# Designing a minibinder for a DUF1488 family protein from Sphingomonas gei

Target sequence: MTADQLEIDTRSVFDNIDARQVEFEAEVDGDDYQFAVQYSVLEALTGEAPDGDAEIKFNQMIDAVKDASLAALSRDSDREIIVVSENDLDQ

Starting binder: SLEEVIVRAILDILEAALSFLEREFEKAKREGGKKEDYRTLSYGAAGAFRLINAALRVGGENMSEEDRRRLEELTARYFRLRQEVFREKKRQ

All structures here are computed, and every effect on binding comes from a calculation rather than an experiment.

1. What happens with F to R at position 49, in the binder's second helix? The variant is predicted to bind worse. F49 rests against target F14 and N16. Arginine keeps that packing, hydrogen-bonds to N16 and forms a salt bridge with target D18, while binder A46 leaves target S12. The new bonds may not repay the cost of stripping water from a charge.

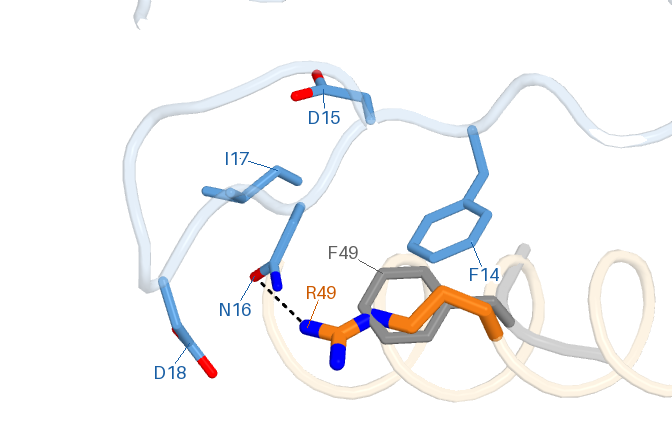
F to R at binder position 49 near target F14, N16 and D18, with the old side chain gray, the new one orange and target residues blue. Only one of the repeated predictions is pictured each time, with dashes for its possible hydrogen bonds; the text counts only contacts that most of the models share.

2. How does Q to F at position 83, in the third helix, fare? Predicted binding is worse. Glutamine hydrogen-bonds to target Q34, whereas phenylalanine only leans on target E80. Binder Y78 gains contact with target F14, apparently too little to replace the bond.

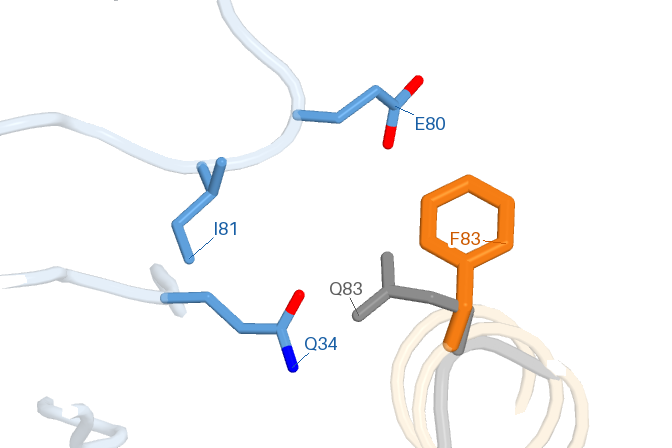
Q to F at position 83, with target Q34, E80 and I81.

3. What about F to K at position 86, also in the third helix? This is predicted to bind far worse. F86 lies against target E25, D32, Y33 and Q34, all strand residues. With lysine, no reliable complex emerges, suggesting that a positive charge cannot replace the ring, even beside acids.

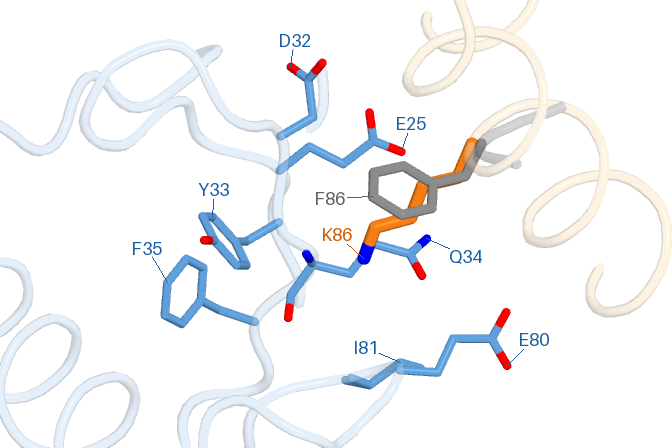
F to K at position 86, laid onto the earlier design's pose, with target E25, D32, Y33 and Q34.

4. And F to W at position 86? It too is predicted to bind far worse. The binder's placement becomes uncertain, so new contacts cannot be read. Aromatic character alone seems insufficient, and tryptophan may be too large for the site.

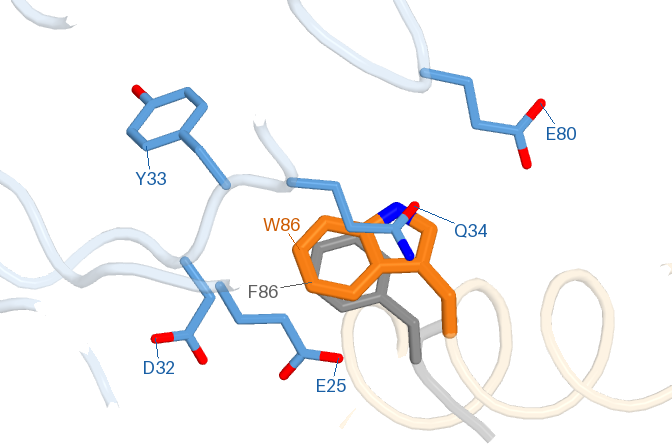
F to W at position 86, with target E25, D32, Y33 and Q34.

5. What follows from R to D at position 87, in the third helix? Predicted binding is about the same, and the starting design remains the running best. The salt bridge to target loop residue E80 disappears, and aspartate finds no lasting partner. That bridge probably contributes little.

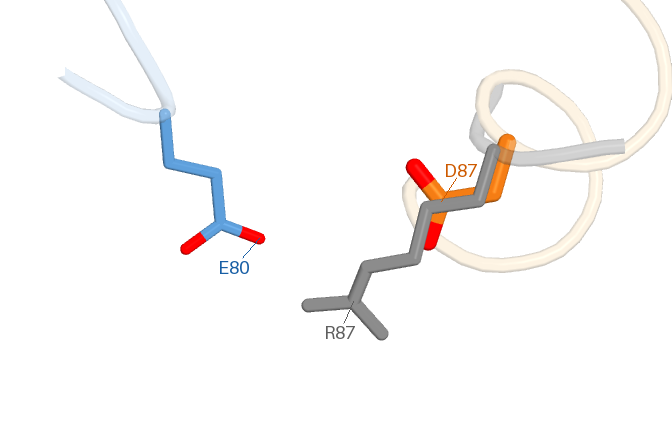
R to D at position 87, with target E80.

6. How does F to L at position 86 compare? The variant is predicted to bind far worse, with no dependable docking. Leucine is hydrophobic but smaller and branched. Taken with lysine and tryptophan, this suggests that the target's strands need phenylalanine's particular size and flat shape.

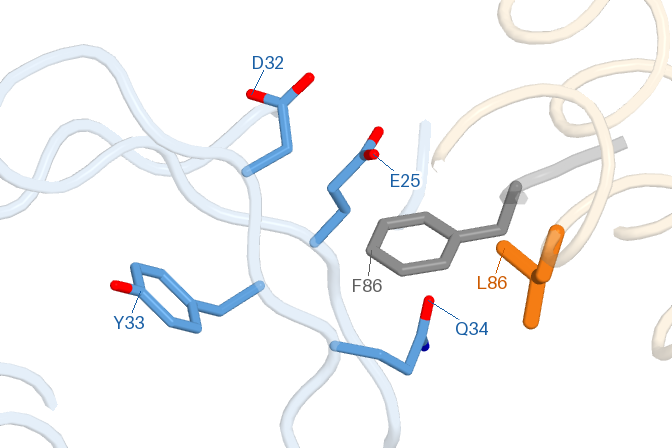
F to L at position 86, with target E25, D32, Y33 and Q34.

7. What if N to Y at position 53, F to Y at position 86 and R to H at position 87 come together? Predicted binding is far worse, and the arrangement is unresolved. Binder N53, in the second helix, had hydrogen-bonded to the backbone of target D15 and touched I17. Position 86 is a natural suspect, but no edit is isolated.

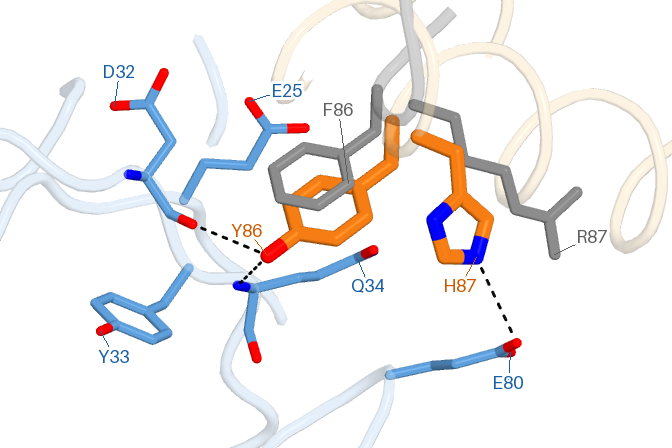
F to Y at position 86 and R to H at position 87, with target E25, D32, Y33, Q34 and E80.

8. What does R to T at position 50, in the second helix, do? It is predicted to bind better and becomes the running best. Arginine had hydrogen-bonded to the backbone of target V13 and paired with E55. Threonine makes no steady contact, though binder F49 now also reaches target D15. The contacts do not clearly explain the gain.

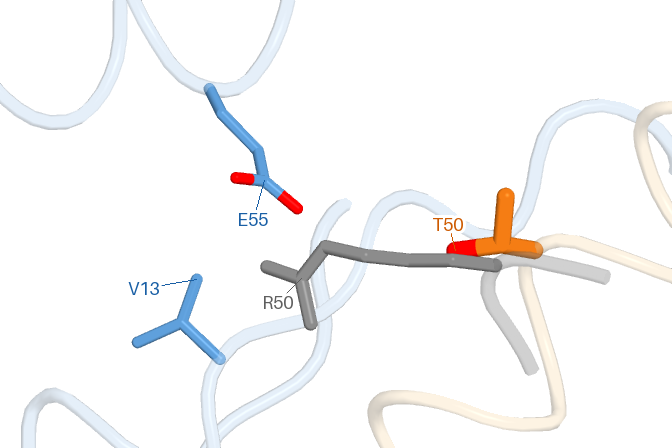
R to T at position 50, with target V13 and E55.

9. With T50 in place, how does Q to F at position 83 fare? The variant is predicted to bind far worse. Here glutamine hydrogen-bonds to both target Q34 and E80, while phenylalanine merely touches Q34. Having more polar bonding to lose may explain the steeper drop than in variant 2.

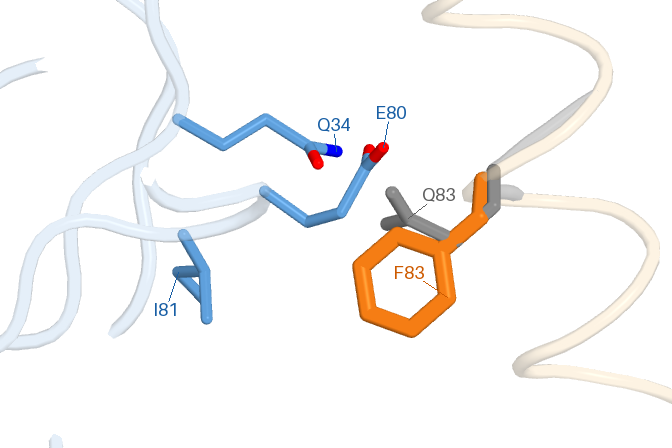
Q to F at position 83, with target Q34, E80 and I81.

10. What comes of F to Q at position 49? Predicted binding hardly changes, and the edit is not kept. Glutamine holds target F14 and N16 but lets go of D15. Binder F79 gains target I81, and binder A46 loses target S12. A ring seems optional here, and the S12 loss alone is unlikely to explain variant 1.

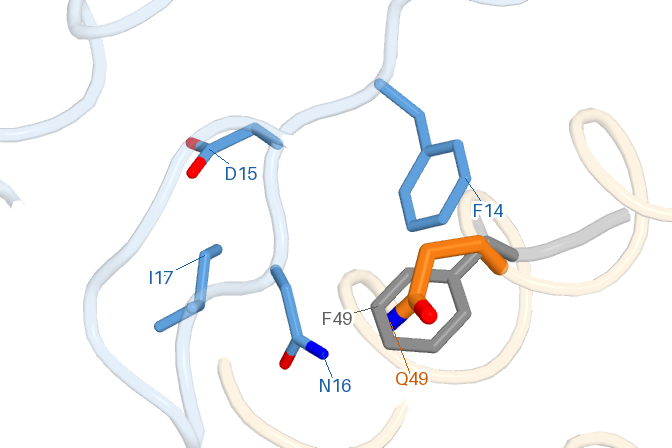
F to Q at position 49, with target F14, D15 and N16.

11. What is the effect of F to Y at position 79, in the third helix? This variant is predicted to bind better, making it the running best. Phenylalanine only grazes target F14, N16 and E23. Tyrosine settles against E23 and hydrogen-bonds to it and N16, so the added hydroxyl probably turns a loose contact into a specific one.

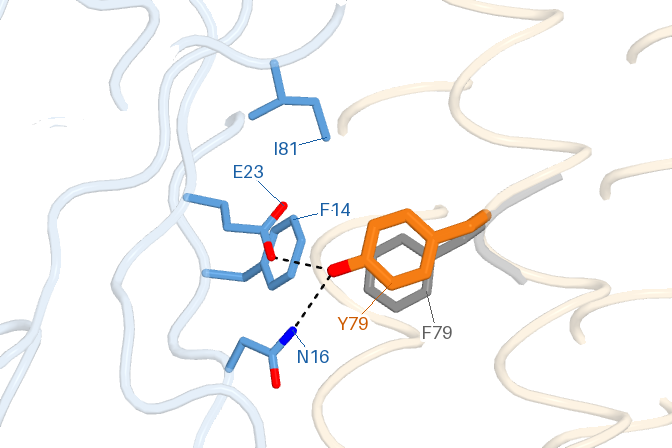
F to Y at position 79, with target F14, N16, E23 and I81.

12. With T50 and Y79 present, what does F to R at position 49 do? It is predicted to bind far worse. Arginine retains target F14 but loses D15 and N16. Binder A46 leaves target S12, and hydrogen bonds vanish between binder N53 and the target's I17 backbone, and between binder Y79 and target E23. Since glutamine is tolerated, arginine's charge or length may be unsettling its neighbors.

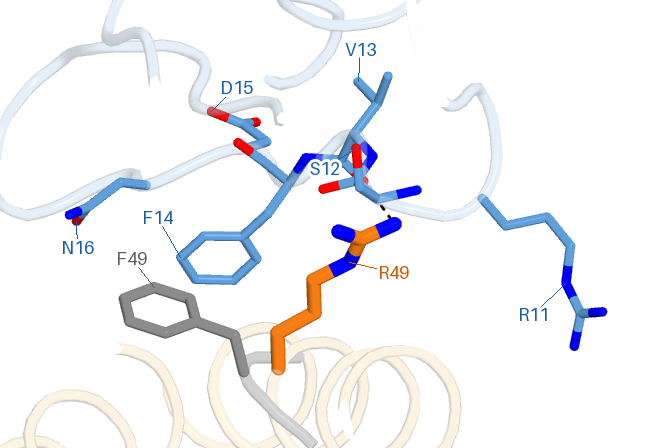
F to R at position 49, with target S12, F14, D15 and N16.

13. How about F to R at position 49, N to H at position 53 and R to E at position 87? Together they are predicted to bind far worse. R49 touches target F14 and D15 but not N16. H53 only brushes target I17, without asparagine's backbone hydrogen bonds, and E87 brings like charge near target E80. Binder A46 loses target S12 and F14, and binder L56 loses target D18. Arginine at 49 could suffice for the drop, leaving the other edits' roles unclear.

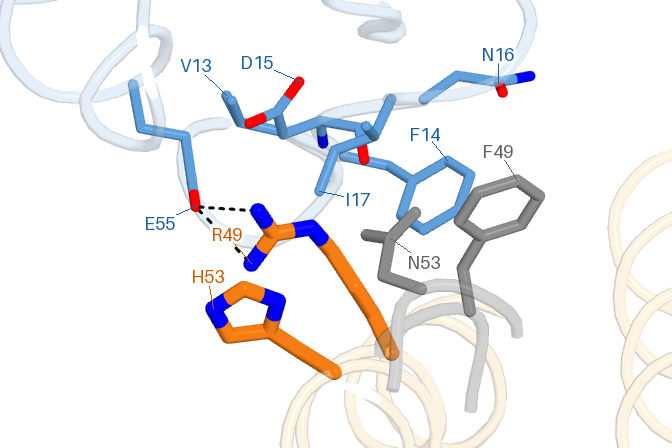
F to R at position 49 and N to H at position 53, with target F14, D15, N16 and I17.

14. What results from F to Q at position 49, R to E at position 82 and R to Q at position 87? Predicted binding is far worse, with no trustworthy placement. Binder R82, in the third helix, had rested on target F14 and paired with E23. Earlier variants tolerate Q49 and the loss of R87, so charge reversal at 82 is the likeliest cause, though untested alone.

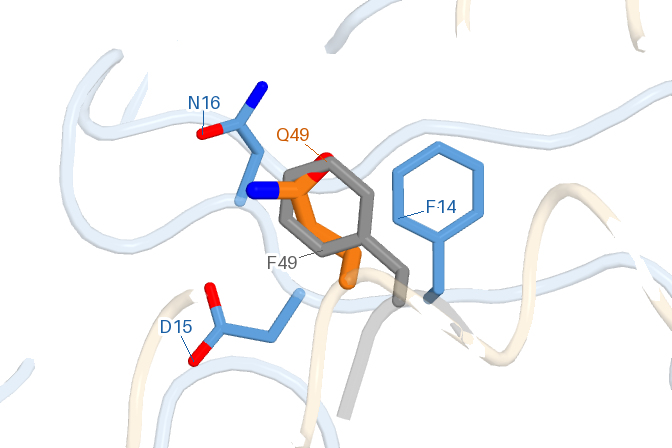
F to Q at position 49, laid onto the earlier design's pose, with target F14, D15 and N16.

15. What about R to S at position 39, S to Q at position 42 and Q to P at position 83? The variant is predicted to bind far worse, and its docking is uncertain. In the second helix, R39 had paired with target E27, while S42 skimmed target E25. Proline cannot make glutamine's bond to target Q34 and may distort the third helix, but the edits cannot be separated.

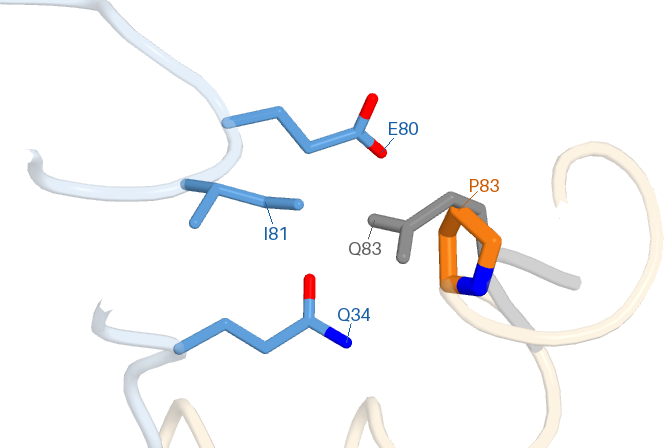
Q to P at position 83, laid onto the earlier design's pose, with target Q34, E80 and I81.

16. What happens with A to L at position 45, T to R at position 50 and Y to Q at position 78? The combination is predicted to bind better and becomes the running best. Position 45, in the second helix, has no lasting target contact either way. R50 regains the target's V13 backbone and E55, while Q78, in the third helix, gives up tyrosine's contact with target F14. Binder S42 now hydrogen-bonds to target E25, and binder Y79 reaches target I81 but loses its N16 bond. Binder N53 loses its bond to the target's I17 backbone, and binder Q83 stops packing against target E80. No single edit can be credited, especially as removing R50 helped earlier.

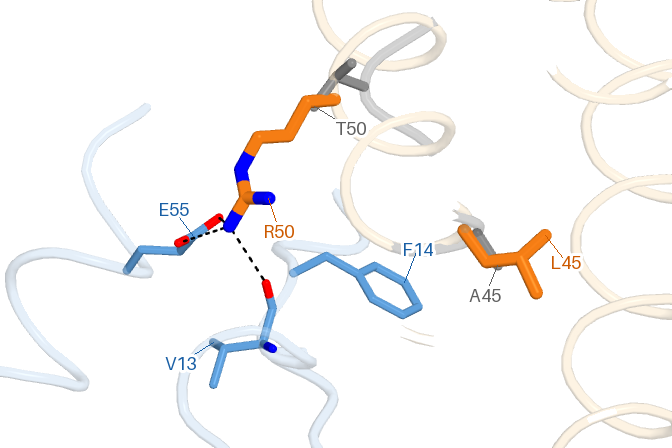
T to R at position 50 and A to L at position 45, with target V13, F14 and E55.

17. What does Y to D at position 43, in the second helix, do? Predicted binding stays about level, and the edit is not kept. Tyrosine hydrogen-bonds to target D9 and lies against D9 and R11. Aspartate still touches R11 but puts negative charge near D9. The contacts would suggest a penalty, so this spot may matter little.

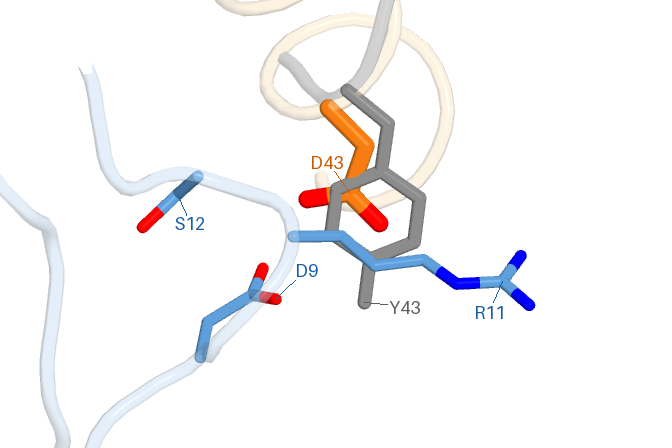
Y to D at position 43, with target D9, R11 and S12.

The best design overall is variant 16, which is predicted to bind far better than the start, with a confidently modelled interface. It carries L45, Q78 and Y79, with position 50 back to arginine.

Final binder: SLEEVIVRAILDILEAALSFLEREFEKAKREGGKKEDYRTLSYGLAGAFRLINAALRVGGENMSEEDRRRLEELTARQYRLRQEVFREKKRQ

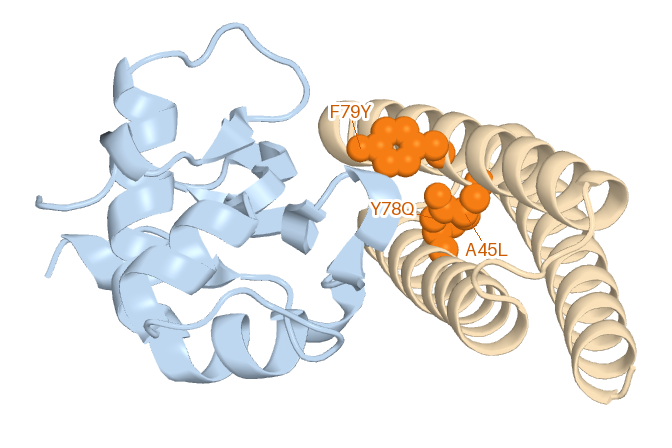
The final complex, with the target pale blue, the binder pale orange and side chains that differ from the start as orange spheres.

The predictions favor a binder whose second and third helices cover the target's strands. They most strongly favor phenylalanine at binder position 86, against target E25, D32, Y33 and Q34. They also favor tyrosine at 79, bonding to target E23, and glutamine at 83, bonding to target Q34. Position 49, over target F14 and N16, accepts the uncharged phenylalanine or glutamine.

Binder K35, R39, R82 and K89 complement the target's acidic E23, E25, E27 and D32, and binder N53 bonds to the target's backbone, although none is tested alone. Positions 43 and 87 appear forgiving, and the preference at 50 may depend on the surrounding residues. The predictions argue against lysine, tryptophan or leucine at 86, phenylalanine at 83 and arginine at 49, and more tentatively against an acid at 82 or proline at 83.